The starting design was a 125-residue nanobody directed at an AlpA family transcriptional regulator from Sphingomonas.

Target sequence, possibly one domain of the protein: MSAAPYWPRMLKRSTAAQYCELTPQQFDAEVYAGRLPVSVAMAGGPRWDRAALDTSLDEMSGGGNDWRKDQPGLRSAA

Starting nanobody: EVQLLESGGGEVQPGGSLRLSCAASGFTFSNYHMSWYRQAPGKQREWVSTILDPDSTFYAESVKGRFTISRDNAKNTLYLQMSSLRAEDTAVYYCAKWGAANGGRIGDESNIDYWGQGTLVTVKP

Computed backbone of the complex, before any changes:
Amino acid sequence: MSAAPYWPRMLKRSTAAQYCELTPQQFDAEVYAGRLPVSVAMAGGPRWDRAALDTSLDEMSGGGNDWRKDQPGLRSAA
Amino acid sequence: EVQLLESGGGEVQPGGSLRLSCAASGFTFSNYHMSWYRQAPGKQREWVSTILDPDSTFYAESVKGRFTISRDNAKNTLYLQMSSLRAEDTAVYYCAKWGAANGGRIGDESNIDYWGQGTLVTVKP
């Protein structure tokens, strides 16, 4: 294989946390808060879908929407 | 056919306790995440608690420390133990089954594919 990152599509907890650059405890907290998705059940235990993580991460960074619905200088608070 | 049948609702004094049950059938219960939601008169339905497989539990801030979700996979039954009940807890409580769990977020109703009929909990003023 090339030197490209080797991330499986379905990640164990520790790997999912690593993918997000979080400790496992921080990852758990983000899941609890509803900012990251929950696991799915698979043979061998729970796994996180990397695409679901990406969708959640895009929303956190604003990648899913243009900023503030095109507000110049957004606002906003809250 | 998926069926979710809640029971255990009723009237209770402030500070009292109730245990809600949800009998599930028509699917492999242990493979699916389950939630409780509630809807007070005139309000939007709100998330209360979620239990994943394997039994990780999550609670809305308003009920944390007072409510306990649990499941008995051998009996295909979901439970909500409610204690220290207050007038604000008065609502119809719904058992909710997650769909095929490709990953959703805690409290997001778009993950729910079946709802029970609800059981009314009334906490007297």

All structures and changes in binding described here were computed, and none was checked by measurement. Numbering runs sequentially along each chain, and residues belong to the binder unless assigned to the target.

The nanobody gathered Leu52 of CDR2 and Trp98 and Ile106 of CDR3 around Val38, in a target loop. Gly104 paired with that valine through a backbone hydrogen bond, and His33 bonded to the backbone of target Ser39. On one flank, Phe58, Tyr59 and framework Lys64 met Tyr32 in a target helix. On another, Arg105 formed a salt bridge with target Glu59.

## Step 1: W98G and A101L

The modeled complex suggested that W98G with A101L greatly loosened binding relative to the starting design. In CDR3, Trp98 had rested on target Val38, while Ala101 only grazed target Val40. The variant could not be placed reliably. Losing the indole probably uncovered the valine, although neither replacement was tested alone.

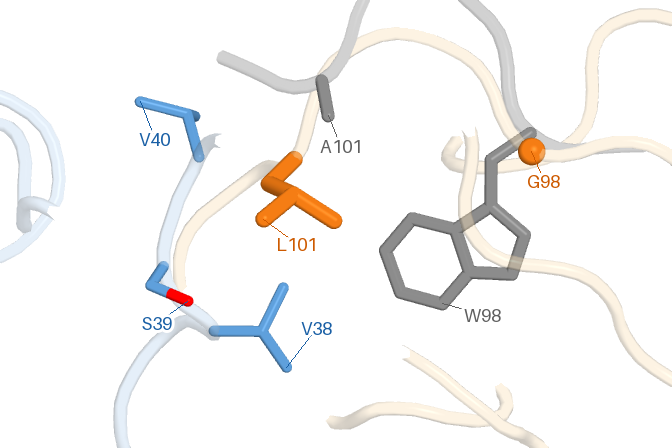
W98G and A101L on the earlier pose, with old side chains gray, new ones orange, and target Val38, Ser39 and Val40 blue. These views use one predicted model apiece and draw its polar contacts as dashes; the discussion ignores those that don't recur across predictions.

## Step 2: H33N

Under H33N, the predicted affinity of this binder moved upward, and the variant became the current lead. The smaller CDR1 residue gave up the hydrogen bond to target Ser39 and merely brushed target Val38, while Phe58 lost contact with target Val31. These changes did not explain the gain, but they suggested that the histidine's bond was dispensable.

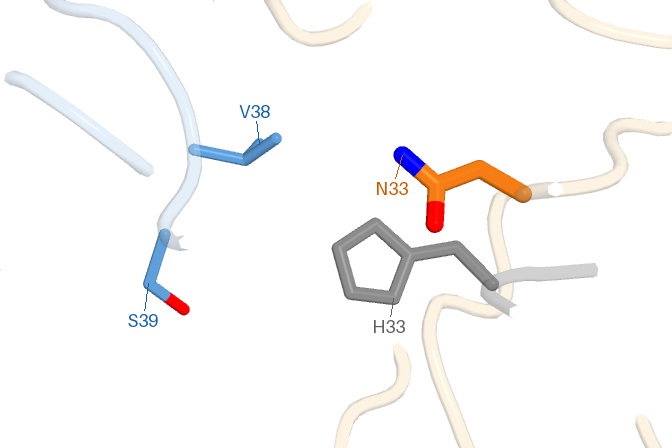
H33N beside target Val38 and Ser39.

## Step 3: L52I and S56L

With L52I and S56L, computed affinity for the target went down, and neither was kept. Ile52 lay against target Val38 as leucine had. Leu56 just reached target Ser39, where serine had made no steady contact. The β-branched isoleucine may have fitted less well, or the new leucine may have remained largely exposed.

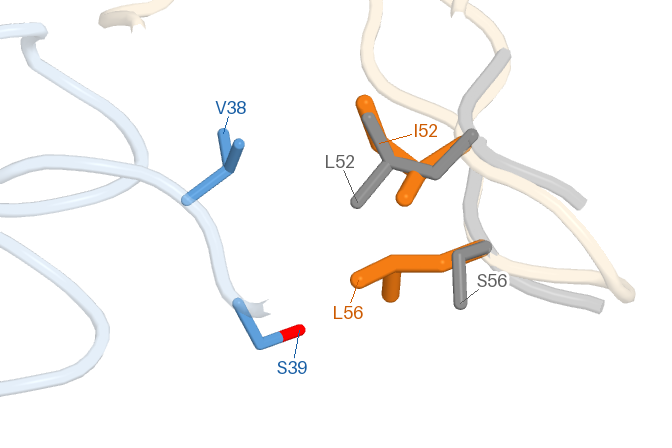
L52I and S56L near target Val38 and Ser39, with the old binder laid onto the new pose.

## Step 4: R105Q

R105Q amounted to a large downgrade in predicted binding. This CDR3 arginine had stretched across target Gly34, Leu36 and Pro37 and paired with target Glu59. Glutamine, shorter and neutral, cannot form a salt bridge, a likely reason that no dependable pose emerged.

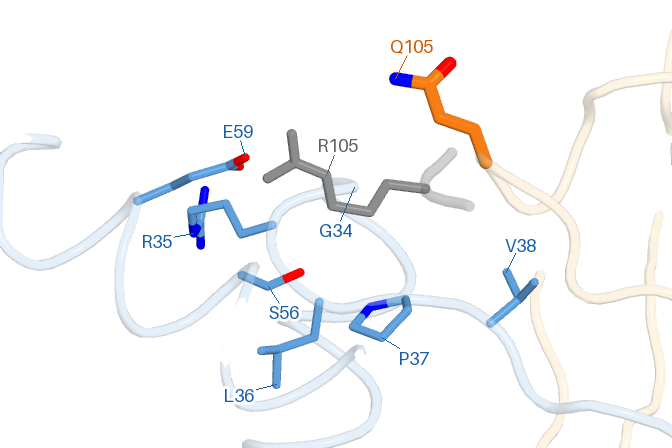
R105Q with target Gly34 through Val38, Ser56 and Glu59.

## Step 5: G103Y and I106L

Modeling indicated that G103Y with I106L bound far more loosely than the current lead. Gly103 had skimmed target Pro37 and Ala52. In a shifted pose, Tyr103 only grazed target Val38, and residue 106 left that valine for target Tyr32. The Gly104 backbone bond disappeared, as did the contacts of Lys64 with target Tyr32 and Arg105 with target Leu36. A ring in place of glycine may have displaced CDR3.

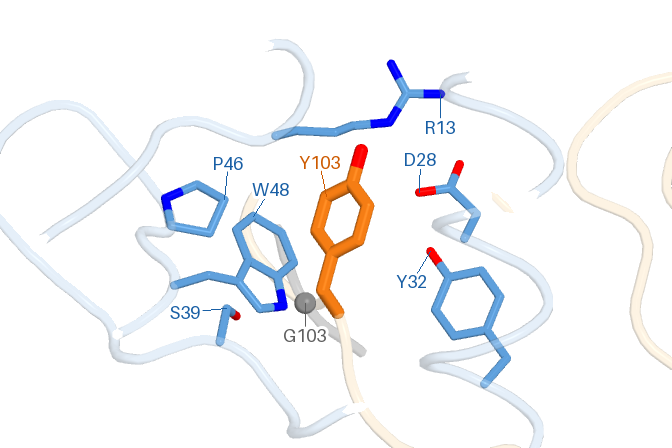
G103Y, with the old binder laid onto the new pose and target residues including Tyr32, Ser39 and Trp48.

## Step 6: Y59F and G104E

Under Y59F and G104E, the binder's expected affinity moved sharply downward. Both original residues had bonded through their backbones, Tyr59 to target Tyr32 and Gly104 to target Val38, and the variant had no trustworthy pose. Glutamate was the likelier cause, since it added bulk and charge where the two main chains met.

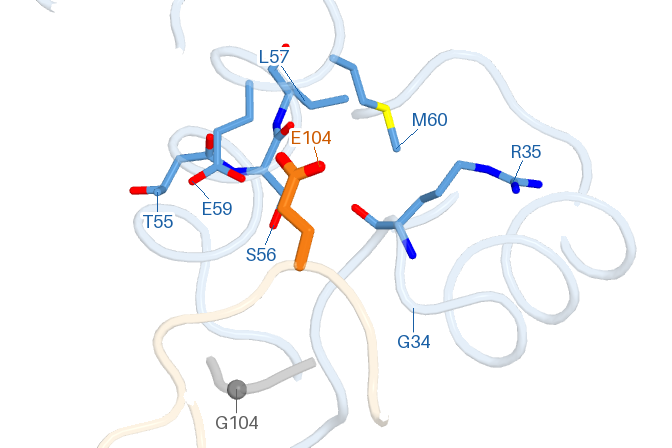
G104E on the earlier pose, with target residues including Arg35, Ser56 and Glu59.

## Step 7: L52V and F58V

Predicted affinity went down under L52V and F58V, which shortened two CDR2 side chains. Val52 made only glancing contact with target Val38, on which leucine had packed, and with target Tyr32. Val58 still met that tyrosine and Ile106 joined it, but Tyr59 and Lys64 let go. The valines apparently filled this surface less completely.

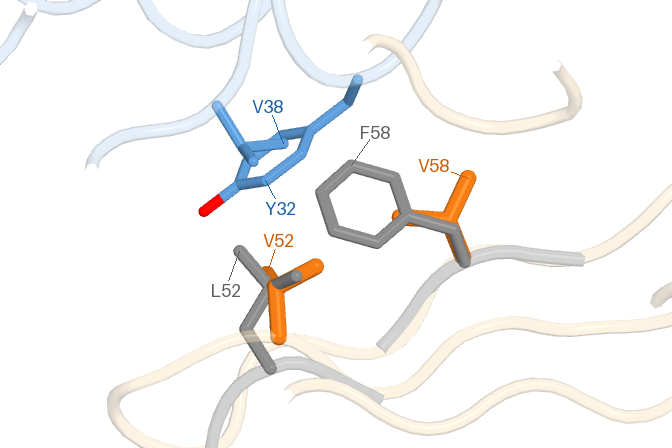
L52V and F58V near target Tyr32 and Val38, with the old binder laid onto the new pose.

## Step 8: G103P and I106W

The pair G103P and I106W was a severe downgrade to modeled binding. Gly103 had lain lightly against target Pro37 and Ala52, and Ile106 had covered target Val38. No convincing arrangement replaced this one. Proline could have restricted the loop, tryptophan could have crowded the valine, or both.

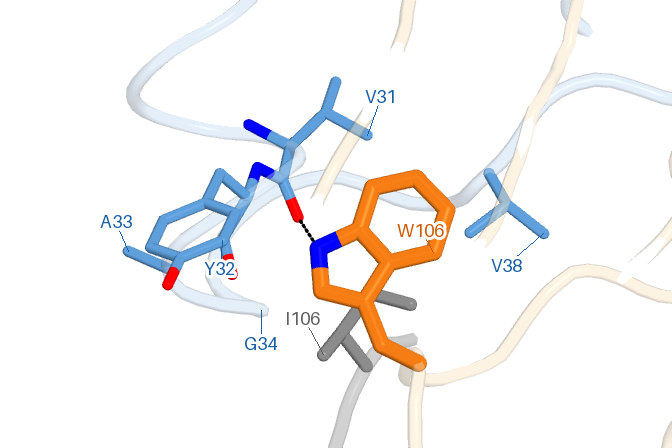
I106W with target Val31 through Gly34 and Val38.

## Step 9: L52W and F58Y

The calculation suggested that L52W with F58Y loosened binding greatly. Leu52 had sat on target Val38 and Phe58 on target Tyr32, but the variant's position was uncertain. Tyrosine added only a hydroxyl, whereas tryptophan brought two fused rings to an already surrounded valine, making it the more plausible obstacle.

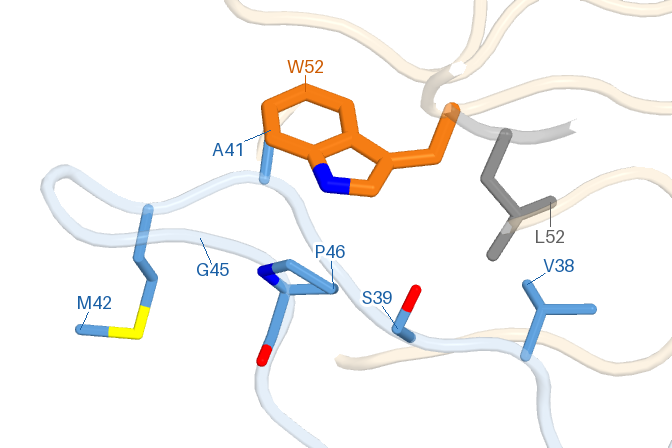
L52W with target residues including Val38, Ser39, Ala41 and Met42.

## Step 10: I106L

Under I106L alone, predicted affinity hardly moved, and the current lead kept isoleucine. Leucine retained target Val38 and added target Tyr32, while Arg105 gained target Arg35. Tyr59 and Lys64 lost their hold on the tyrosine, perhaps offsetting these gains. This tolerance pointed to G103Y as the main liability in step 5.

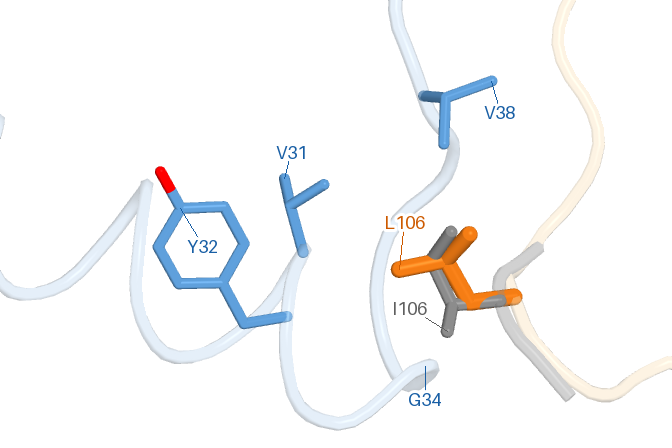
I106L among target Val31, Tyr32, Gly34 and Val38.

## Step 11: L52D

With L52D, computed affinity for the target fell steeply. Leucine had offered target Val38 a hydrocarbon surface, and the aspartate variant found no reliable pose. A carboxylate is costly to strip of water, and a valine side chain presumably offered nothing in return.

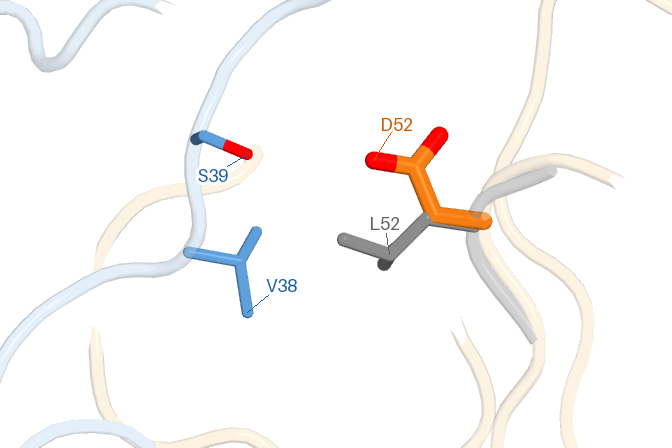
L52D on the earlier pose, beside target Val38 and Ser39.

## Step 12: F58Y and R105K

Together, F58Y and R105K were an upgrade to predicted binding, and both joined H33N in the current lead. Tyr58 kept the contact with target Tyr32 and extended it to target Val31. Lys105 preserved the salt bridge to target Glu59 and the contact with target Gly34. It exchanged the target's Leu36 and Pro37 for packing on its Arg35 and a hydrogen bond to its Ser56. Both replacements conserved the old chemistry while finding new partners, and their shares could not be separated.

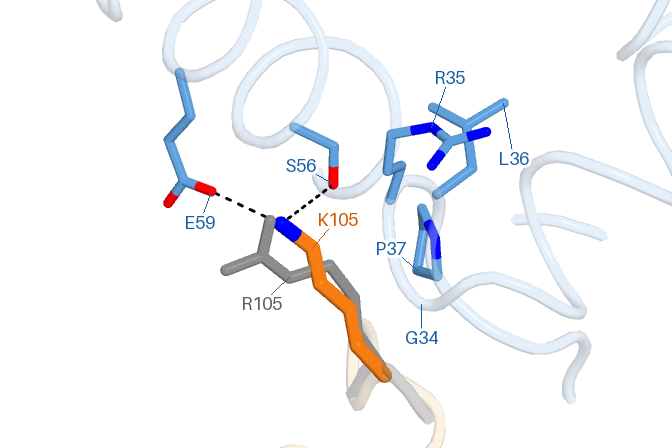
R105K with target Gly34 through Pro37, Ser56 and Glu59.

## Step 13: K105T

The model suggested that K105T made binding much looser than in the current lead. Lysine had reached past target Gly34 and Arg35 to Ser56 and Glu59 on a target helix. Threonine gave no credible pose, probably because it lacked the reach and charge, as glutamine had.

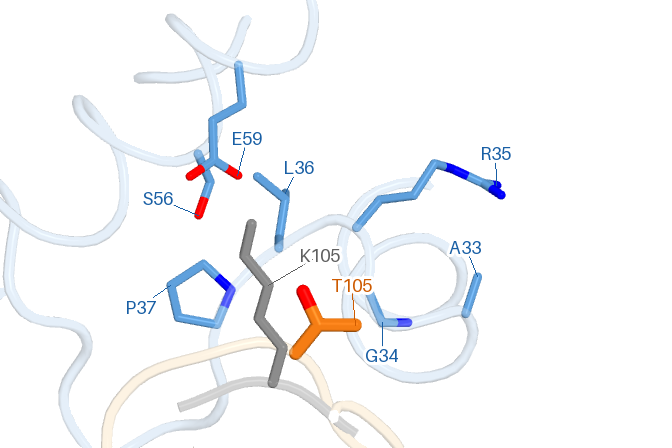
K105T on the earlier pose, with target Ala33 through Pro37, Ser56 and Glu59.

## Step 14: Y58G and G103S

Under Y58G and G103S, the binder's modeled affinity dropped far. Gly58 kept only a trace of the ring's contact with target Tyr32 and none with target Val31. Ser103 brushed the target's Val38 and Val40 in addition to its Pro37 and Ala52. Ile106 gained target Tyr32, but Tyr59 and Lys64 lost it, and a hydrogen bond from Asn102 to target Asp49 broke. Removing the ring may have unsettled its neighbors, though serine could also have contributed.

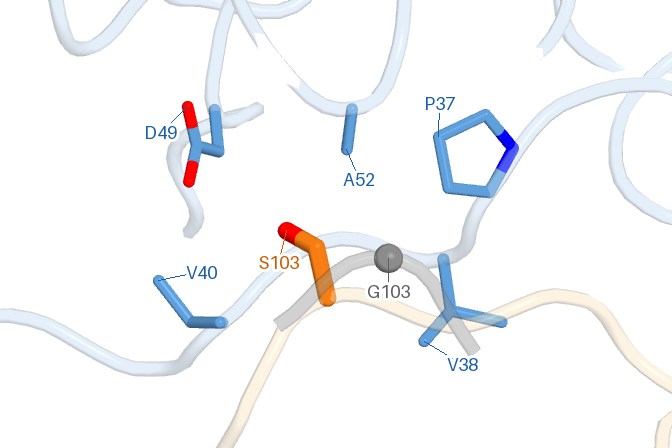
G103S with target Pro37, Val38, Val40, Asp49 and Ala52.

## Step 15: Y58T and G104M

Expected affinity went down sharply under Y58T and G104M. Tyr58 had covered target Val31 and Tyr32, and Gly104 had bonded to the backbone of target Val38. The variant could not be positioned with confidence. Threonine offered less surface, and methionine, like glutamate earlier, may have held the main chains apart.

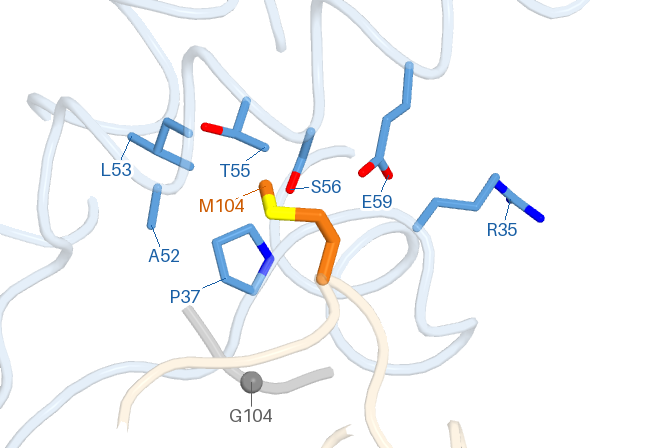
G104M on the earlier pose, with target residues including Pro37, Ala52 and Ser56.

## Step 16: Y58L and N102H

Y58L with N102H counted as a major downgrade to computed binding. No clear pose succeeded the one in which Tyr58 lay on target Val31 and Tyr32 and Asn102 bonded to target Asp49. Leucine lacks a flat aromatic face, and histidine presents its polar atoms differently from asparagine, so either could have been responsible.

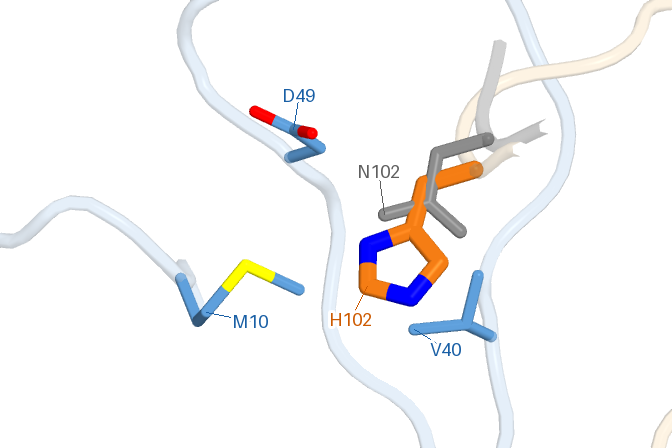
N102H near target Met10, Val40 and Asp49.

## Step 17: Y58F and K105S

Y58F with K105S was predicted to loosen binding greatly. The variant had no dependable pose in which to trace the former contacts with target Tyr32, Ser56 and Glu59. It differed from the lead of step 2 only in having serine for arginine at 105, which implicated the missing long, positive side chain.

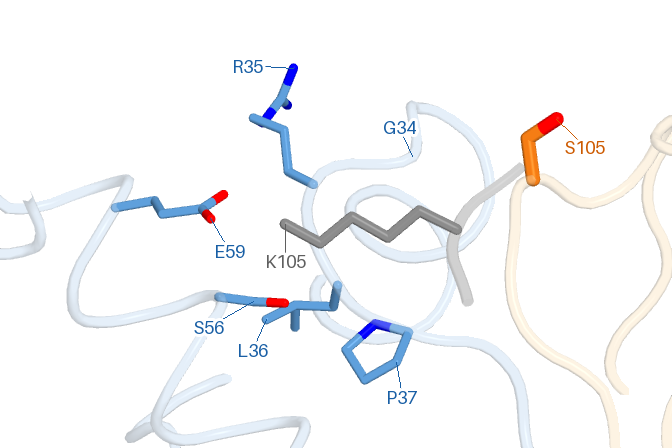
K105S with target Gly34 through Pro37, Ser56 and Glu59.

## Step 18: Y59F

Under Y59F, the binder's predicted affinity stayed about level, and tyrosine was retained. Phe59 made the same hydrogen bond to target Tyr32, which came from the backbone and needed no hydroxyl. Although the lead had changed since step 6, this supported G104E as the cause of that loss.

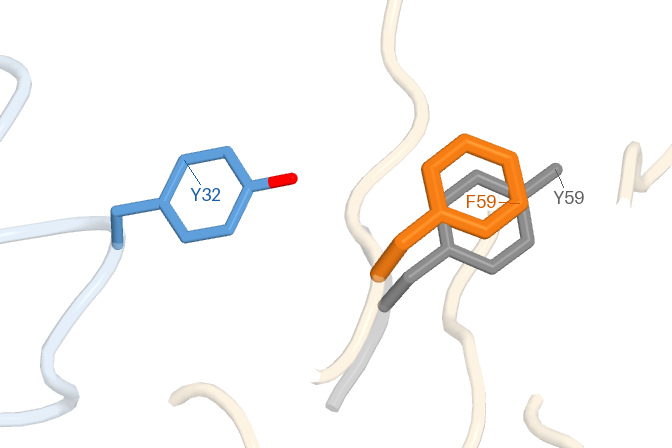
Y59F beside target Tyr32.

## The resulting design

The best design was that of step 12, carrying H33N, F58Y and R105K. It was predicted to bind far better than the starting nanobody, with moderate confidence in the modeled interface.

Final nanobody: EVQLLESGGGEVQPGGSLRLSCAASGFTFSNYNMSWYRQAPGKQREWVSTILDPDSTYYAESVKGRFTISRDNAKNTLYLQMSSLRAEDTAVYYCAKWGAANGGKIGDESNIDYWGQGTLVTVKP

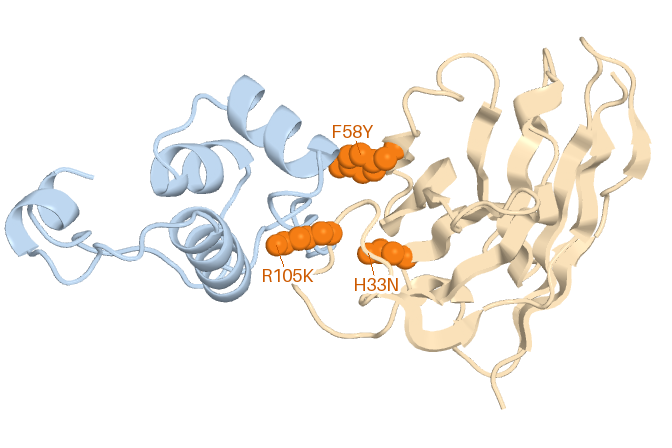
The whole final complex, with the target pale blue, the binder pale orange and side chains that differ from the start as orange spheres.

The predictions favored a hydrophobic enclosure of target Val38 by Leu52, Trp98 and either isoleucine or leucine at 106. Aspartate at 52 was strongly disfavored, and smaller, β-branched or larger residues there lost ground in paired replacements. At target Val31 and Tyr32, every lead had an aromatic residue at 58, supported by Lys64 and the backbone of residue 59, where tyrosine and phenylalanine served about equally.

The clearest polar preference was for a long, positive side chain at 105, lysine or arginine, facing target Glu59. Asparagine was preferred to histidine at 33, and Asn102 supplied a hydrogen bond to target Asp49. The predictions argued against neutral residues at 105 and, on the less direct evidence of paired replacements, against removing the rings at 58 and 98 or adding side chains at 103 and 104, where glycine appeared to let CDR3 lie close to the target's backbone.